Shaping a nanobody against 5-formyltetrahydrofolate cyclo-ligase

A phenylalanine in a loop is the most distinctive residue of this site on the target, 5-formyltetrahydrofolate cyclo-ligase from Nitrososphaerota. The binder is a 120-residue nanobody. All structures and binding effects here are computed by a model, not measured.

Target sequence: MVESKENIRKQFLQKRDGLSADFISISSKQIRKNLNKIEEYRNAQSVACYHSTGSEVKTHEIMQEILSHGKTLGLPRVKGNEIMFCDVKKFEDLEKGEFGIMEPKQNCPILEKFDIIVVPAIAMAENGQRLGYGMGYYDRFLAGKNTLTIALAYTKSIAKNIPKSDSDILIDMIVTEDGVIESKIG

Starting nanobody: QVQLQESGGGLVQAGGSLRLSCAASGSNIILGVMGWYRQAPGKEREQVAGIFSGGTTNYADSVKGRFTISRDNDTVYLQMNSLKPEDTAVYYCAALPYTTSAWSRDLIYWGQGTQVTVSS

Structure prediction before any mutation:
């Protein structure tokens, strides 16, 4: 029996949504510590990240850290079918979007290049295959780019296998509360 | 295709209560957020309340303490207490596929709306 991406998304999202608030908080802090073990991350001058929602690995402290070090922070906004990353210099540059989800204000400049892109995932395979939310935004943005990609995931979100599509972009590194996984065979 | 079916609207006197419900059916799409919007005559549609698949809620300031959102799988409820004439509006069920910070109005599924009228 070969499970579809849709069924795998449902299973892993349900598991992630079942995690306690304490586990999410503690694991997210450990993930930030493990992210800082990556030399390329520490040396990056520009980082695209995401503003976490729901049961996602929390990124608030990561974003604060990037800004406190004087680095460029890009956060996503969607227009049509495309994801863009906007220059966010302070949290007041964010506004509430639909359902109270925070997004960069319309007047924030668009950034096209980053040293590192930090992405969310519902599930990750150790070979770098990412299972996102099914809209293809990150895969389209990353196509043809050479930027180092890092996914944040709980260990419980690591899957043995994820079905591949031709357009899927493999992620270079995975950071969990247990450490860093390099996805070389990408 | 996701379809949203609302129920529970109607006419009620100020200070009264109503309970709205909305069931989603159709596609296998993950609905990360469900909630309620409302639109009063001559005004822009505004968010009332939302609830994530994991249970996290948010409310407009104007309804905090009076309205309670809850969710059972793909069915969402809005308990509206201490209703005021200002709450008169068409209430729309809304659902959004789960996505990170990359939300678009084009991604929202909408119900047909149900009228809530609060008389003084």
């Amino acid at each position: 029996m070969v499970e579809s991406k849709e069924n795998i998304r449902k299973q892993f999202l349900q598991k992630r949504d079942g995690l306690s608030a304490d586990f999410i908080s503690i694991s997210s802090k450990q993930i930030r510590k493990n992210l800082n073990k990556i030399e390329e991350y520490r040396n990056a001058q520009s980082v695209a990240c995401y503003h976490s929602t729901g049961s996602e690995v929390k990124t608030h402290e990561i974003m604060q850290e990037i800004l406190s070090h004087g680095k460029t922070l890009g956060l996503p906004r969607v227009k049509g079918n495309e994801i863009m990353f906007c220059d966010v210099k302070k949290f007041e540059d964010l506004e509430k979007g639909e359902f109270g989800i925070m997004e960069p204000k319309q007047n924030c400049p668009i950034l096209e290049k980053f040293d590192i892109i930090v992405v969310p995932a519902i599930a990750m395979a150790e070979n770098g295959q990412r299972l996102g939310y099914g809209m293809g935004y990150y895969d389209r943005f990353l196509a043809g780019k050479n930027t180092l990609t890092i996914a944040l995931a709980y260990t419980k979100s690591i899957a043995k296998n994820i079905p591949k599509s031709d357009s899927d972009i493999l992620i270079d590194m995975i950071v969990t509360e247990d450490g860093v996984i390099e996805s070389k065979i990408g | 295709q996701v379809q949203l079916q609302e129920s529970g609207g109607g006419l009620v006197q100020a200070g009264g209560s109503l309970r709205l419900s909305c069931a989603a059916s159709g596609s296998n799409i993950i609905l990360g957020v469900m909630g309620w919007y409302r639109q009063a005559p001559g005004k822009e549609r505004e968010q009332v309340a939302g609830i994530f698949s994991g249970g996290t809620t948010n409310y407009a300031d104007s309804v905090k303490g009076r309205f309670t959102i809850s969710r059972d799988n793909d069915t969402v409820y809005l308990q509206m207490n201490s209703l005021k004439p200002e709450d008169t509006a068409v209430y729309y069920c809304a659902a959004l596929p789960y996505t990170t910070s990359a939300w678009s109005r084009d991604l929202i599924y909408w119900g047909q709306g149900t009228q809530v009228t609060v008389s003084s």

Numbering runs sequentially along each chain, without an antibody scheme. At the start, binder Val33, Tyr37, Gln47, Ala94 and Leu96 surround that phenylalanine, target Phe99. CDR1 also meets a helix at target Arg9, Lys10 and Leu13, while CDR3 reaches target Val78, Glu98 and Tyr133. Every edit is to the binder, and each mutant is compared with the parent sequence, the best design so far.

Is binding to the target worse or better with Tyr98Pro + Arg105Leu?

Result: Worse, the model predicts. In CDR3, proline still touches target Tyr133 but gives up the tyrosine's contact with target Leu13 and its hydrogen bond to Arg16. Leucine stays against target Glu98 but has no charge to keep the salt bridge. Either loss could matter, and neither edit is kept.

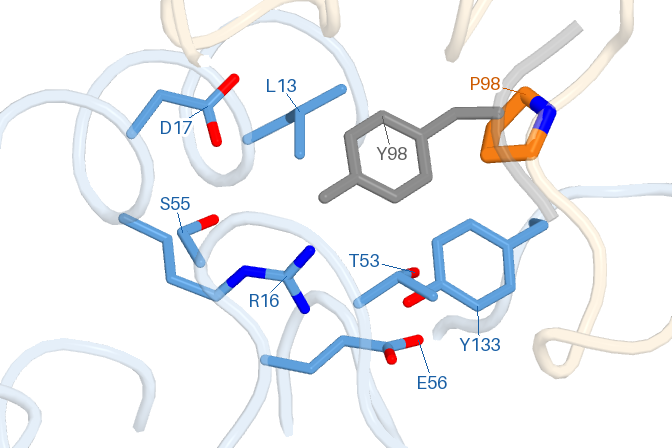
Tyr98Pro near target Leu13, Arg16 and Tyr133, with the old side chain gray, the new one orange and target residues blue. These views use one predicted model apiece and draw its polar contacts as dashes; the text counts only contacts that most of the models share.

If we introduce Tyr98Leu + Ser104Ala, should we expect the binder to improve?

Result: No, expect no meaningful change, so the parent sequence stands. Leucine preserves the contacts with target Leu13 and Tyr133 without bonding to Arg16, and alanine loses the serine's contact with target Val78. Hydrophobic bulk may be enough at binder position 98.

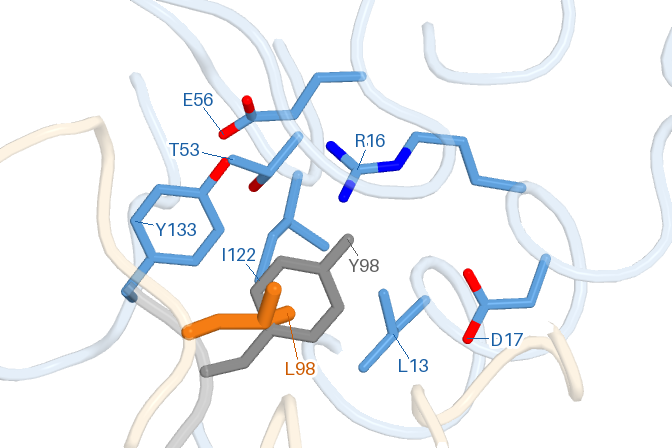
Tyr98Leu beside target Leu13, Arg16 and Tyr133.

Suppose we introduce Ser53Thr + Trp103Tyr. What happens to binding?

Result: Predicted binding increases, and both edits are carried forward. In CDR2, threonine keeps the hydrogen bond to target Asp17 and, with an extra methyl group, also meets target Leu13. In CDR3, the smaller aromatic ring still rests on target Ile101. Elsewhere, binder Ile29 gains contact with target Met135. Neither edit can be credited alone.

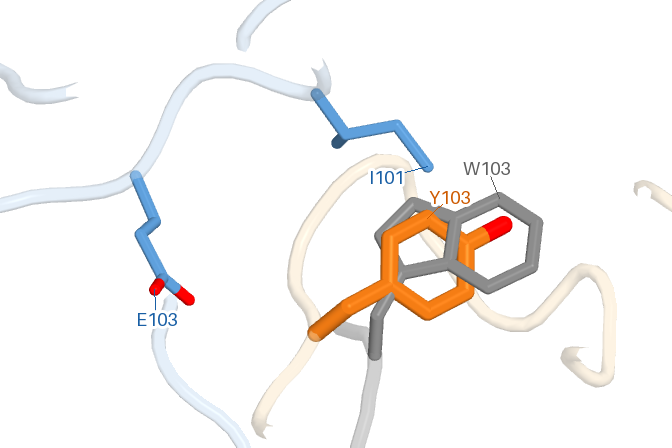
Trp103Tyr with target Ile101 and Glu103.

Does Val33Ile + Thr100Lys make binding worse or better?

Result: Far worse in the prediction, and the pair is dropped. In the parent sequence, the CDR1 valine touches target Phe99 and the CDR3 threonine touches target Tyr138. The model cannot place this mutant reliably, so crowding by the larger side chains is only a guess.

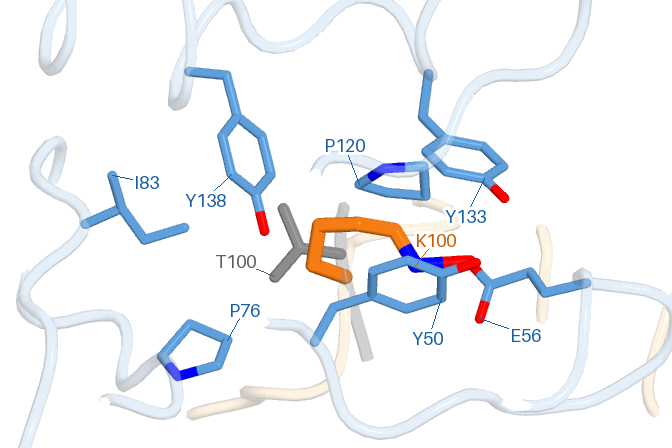
Thr100Lys among target Glu56, Tyr133 and Tyr138.

Should we expect an improvement from Leu107Lys?

Result: Yes, improvement is expected, and lysine enters the parent sequence. This CDR3 side chain moves from target Val78 to Met135, against which lysine's long carbon chain can lie. Binder Asn28 and Tyr37 gain hydrogen bonds to target Lys10 and the Phe99 backbone, respectively. No new salt bridge appears, so the benefit may reflect a resettled interface more than the charge.

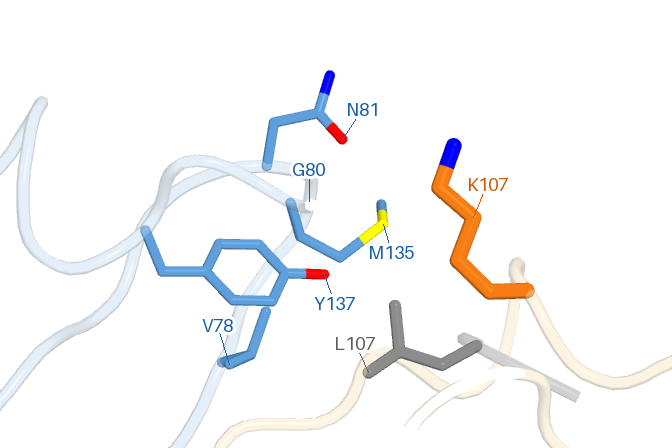
Leu107Lys near target Val78, Asn81 and Met135.

What happens to binding if we make Gly54Asp + Ser104Ile?

Result: Computed binding falls sharply, and neither edit stays. The CDR2 aspartate puts a negative charge close to target Asp17, which glycine only grazes, so repulsion is plausible. In CDR3, isoleucine lies against target Val78 but lacks the hydroxyl that serine offers the backbone of target Gly80. Both edits may contribute.

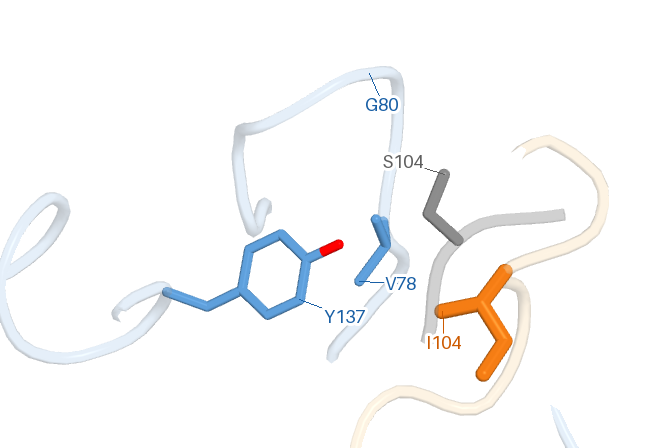
Ser104Ile with target Val78, Gly80 and Tyr137.

Is binding worse or better with Ile29Leu + Ile30Gln + Thr53Pro + Thr100Val?

Result: It is predicted to be much worse, and all four are discarded. The mutant has no dependable modelled position, leaving only the old contacts as clues. Polar glutamine replaces an isoleucine lying against target Arg9, Lys10 and Leu13, and proline cannot donate threonine's hydrogen bond to target Asp17. The other two edits, near target Glu6 and Tyr133, change size very little.

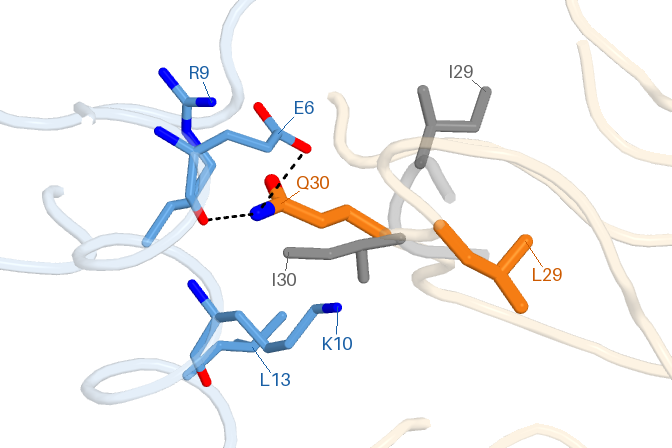
Ile30Gln + Ile29Leu alongside target Glu6, Arg9, Lys10 and Leu13.

If we introduce Val33Ala + Thr100Ser, should the binder improve?

Result: Yes, expect an improvement, and both edits are kept. The shorter side chains retain their partners, alanine on target Phe99 and serine on target Tyr133. Binder Gln47, in the framework, gains a hydrogen bond to the target Phe99 backbone. Since enlarging the same two positions fares badly, trimming them may let the surfaces fit more closely.

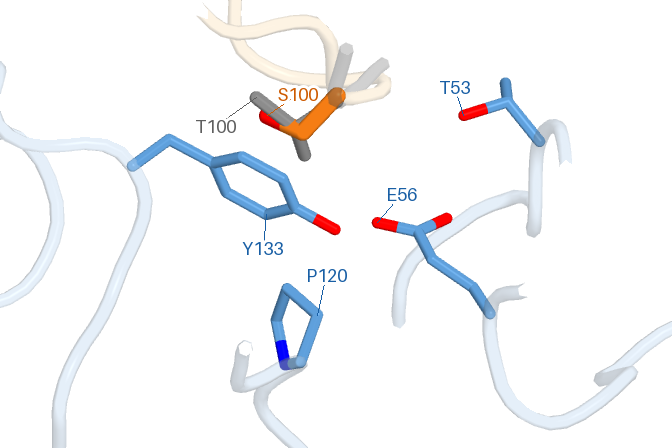
Thr100Ser near target Glu56, Pro120 and Tyr133.

Say we introduce Ile29Val + Ser101Gly. What happens to binding?

Result: Modelled binding decreases, so the parent sequence is unchanged. Binder position 29 only brushes target Glu6 with either side chain. In CDR3, glycine loses the serine's contact with target His51 and the hydrogen bond to its backbone, which seems the likelier cause.

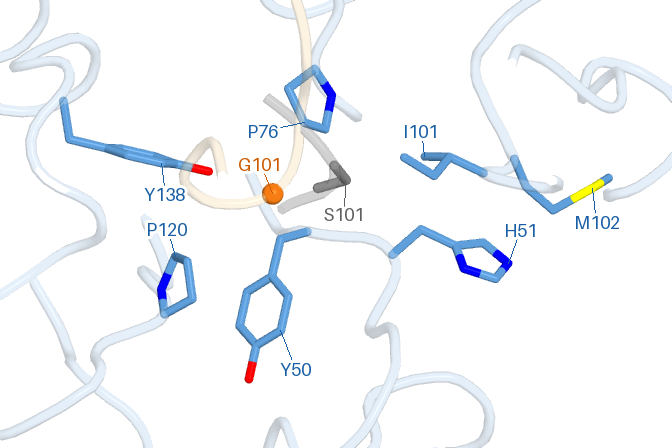
Ser101Gly beside target Tyr50, His51 and Pro76.

Is binding to the target worse or better with Phe52Tyr + Thr56Ser + Leu96Trp + Ala102Val?

Result: Far worse, as computed, and none is retained. Three edits enlarge side chains already in contact: phenylalanine with target Thr53 and Ile101, leucine with target Phe99, and alanine with target Ile83. The threonine is peripheral. Overfilling is a reasonable suspicion, but the modelled complex is too uncertain to show it.

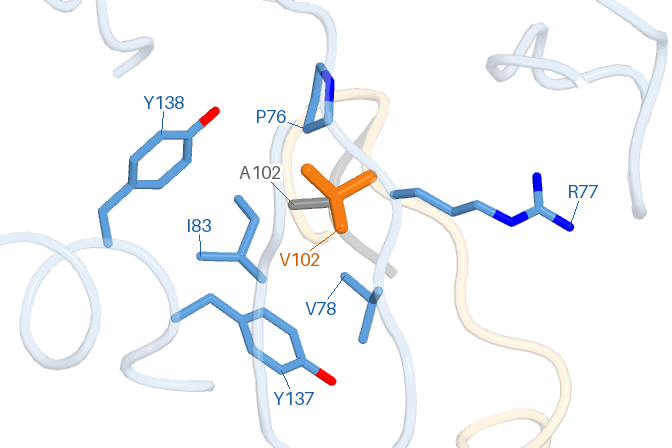
Ala102Val among target Pro76, Val78 and Ile83.

Should we expect Leu96Arg + Pro97Trp + Thr99Ser + Ile108Phe to improve the binder?

Result: No, expect a steep decline, and these CDR3 edits are set aside. Arginine brings a charge where leucine meets target Phe99, and phenylalanine adds bulk where isoleucine meets target Glu98 and Phe99. The proline and threonine hardly reach the target, though proline may shape the loop. With no trustworthy placement of the mutant, the cause remains open.

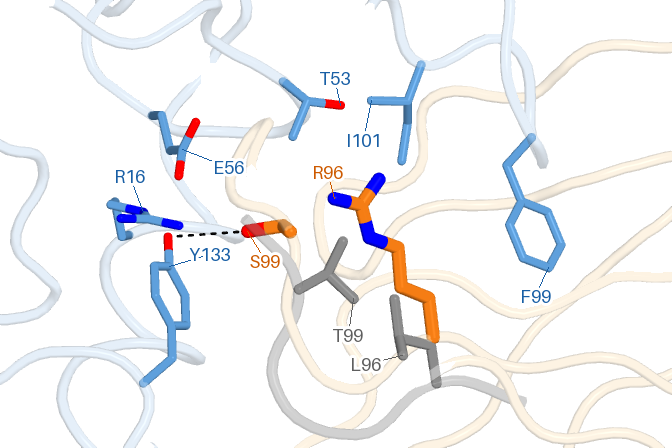
Thr99Ser + Leu96Arg near target Phe99, Ile101 and Tyr133.

Suppose we make Gly32Ser + Phe52Trp + Gly54Asp + Ala102Ser. What happens to binding?

Result: Predicted binding drops a long way, and the parent sequence stands. Aspartate loses the glycine's backbone hydrogen bond to target Asp17, bonding instead to the backbone of target Ser55. Binder Ser102 gives up alanine's hydrophobic contact with target Ile83. Tryptophan adds contact with target Phe99, while binder position 32 has no steady partner either way. Both mutants with aspartate at binder position 54 fare badly, though neither isolates it.

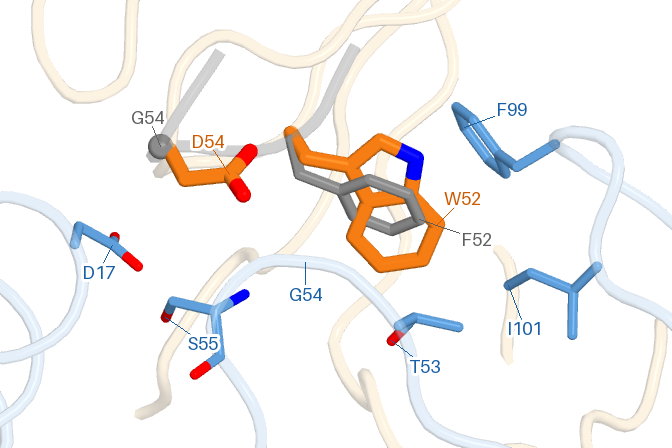
Phe52Trp + Gly54Asp with target Asp17, Ser55, Phe99 and Ile101.

Is binding worse or better with Leu31Ile + Gly54Asn + Thr57Ala + Lys107Leu?

Result: Better, the model predicts, and all four are carried forward. Asparagine replaces the glycine's backbone hydrogen bond with contacts across target Asp17, Gly54 and Ser55. It offers aspartate's size without the charge, which may suit this acidic spot. Binder positions 31 and 57 make no lasting contact, and the restored leucine touches target Met135 as lysine does. The individual effects cannot be separated.

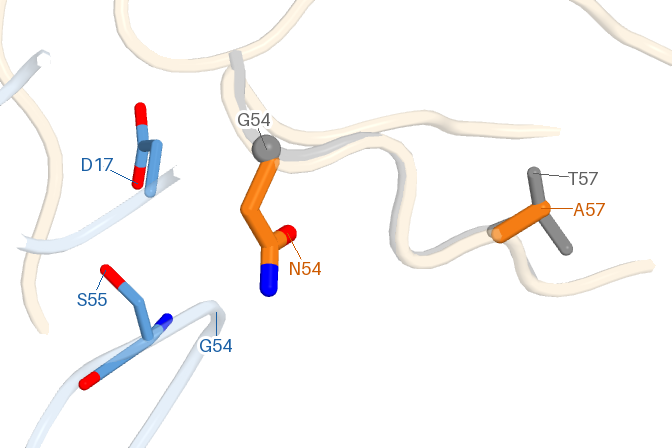
Gly54Asn + Thr57Ala with target Asp17, Gly54 and Ser55.

If we introduce Gly35Leu, should we expect an improvement?

Result: No, expect a large decline, so glycine stays. At the end of CDR1, it just skims target Phe99. Leucine presses on that residue, the nanobody shifts, and binder Tyr37 loses its hydrogen bond to the target Phe99 backbone. Binder Asn28 and Ile30 also lose their hold on target Lys10. Glycine probably leaves room that the ring needs.

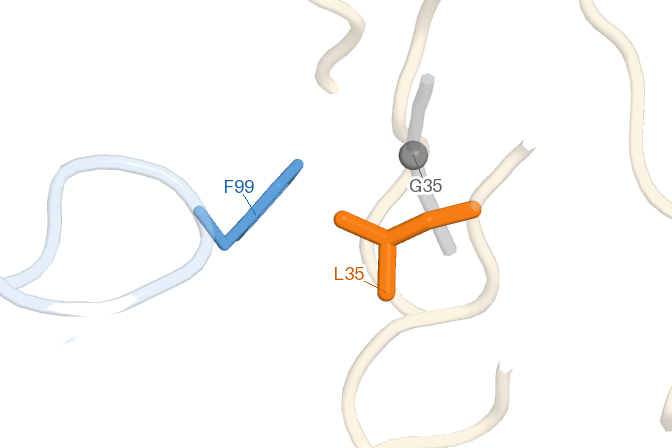
Gly35Leu next to target Phe99.

What happens to binding if we introduce Tyr103Pro?

Result: Computed binding decreases greatly, and the edit is dropped. This CDR3 tyrosine hydrogen-bonds to target Glu103 and the backbone of target Glu98. Proline still touches target Glu98 and Ile101 but makes neither bond. Neighbouring binder Ser101 and Ala102 lose their packing against target His51 and Ile83, suggesting that proline also distorts the loop.

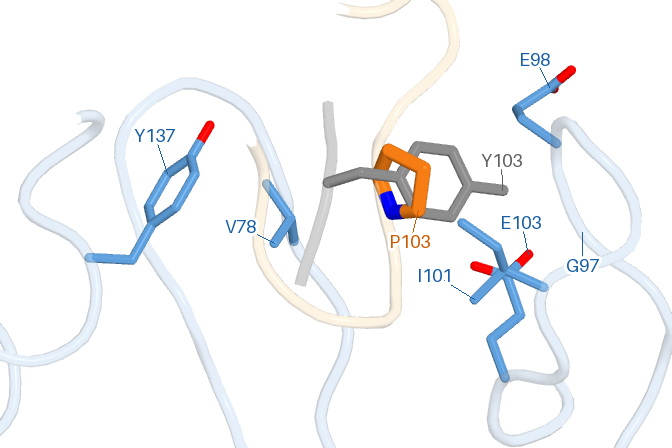
Tyr103Pro among target Glu98, Ile101 and Glu103.

The best design overall carries Leu31Ile + Val33Ala + Ser53Thr + Gly54Asn + Thr57Ala + Thr100Ser + Trp103Tyr. It is predicted to bind far better than the starting nanobody, and its interface is modelled with confidence.

Final nanobody: QVQLQESGGGLVQAGGSLRLSCAASGSNIIIGAMGWYRQAPGKEREQVAGIFTNGTANYADSVKGRFTISRDNDTVYLQMNSLKPEDTAVYYCAALPYTSSAYSRDLIYWGQGTQVTVSS

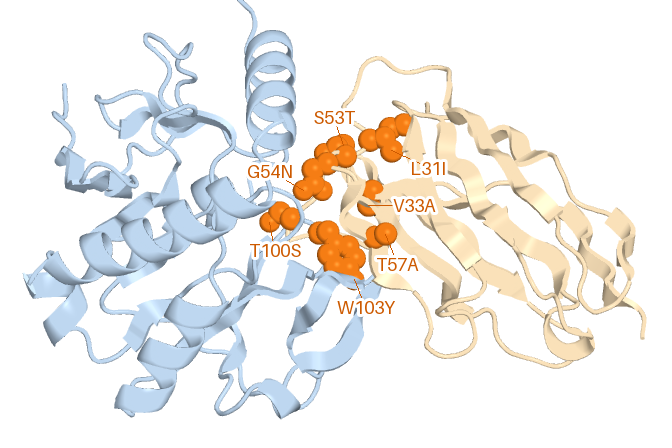
The final complex, with the target pale blue, the binder pale orange and side chains that differ from the start as orange spheres.

The predictions favor a roomy hydrophobic pocket for target Phe99, lined by binder Ala33, Tyr37, Ala94, Leu96 and Ile108 and left open by Gly35. Binder Tyr37, Gln47 and Asn58 supply hydrogen bonds to the backbone there. In CDR3, they favor small residues at positions 100 to 102, including a serine to bond with target His51, then binder Tyr103 and a positive Arg105 facing target Glu98 and Glu103. Binder position 107 accepts leucine or lysine against target Met135.

Along the target helix, the favored binder has hydrophobic Ile30 on target Leu13, and neutral, polar residues at positions 53 and 54 beside target Asp17. The clearest things to avoid are bulk at binder position 35 and proline at 103, each tested alone. Combined edits argue more tentatively against a negative charge at 54, glycine at 101, and larger side chains at 33, 96 and 100.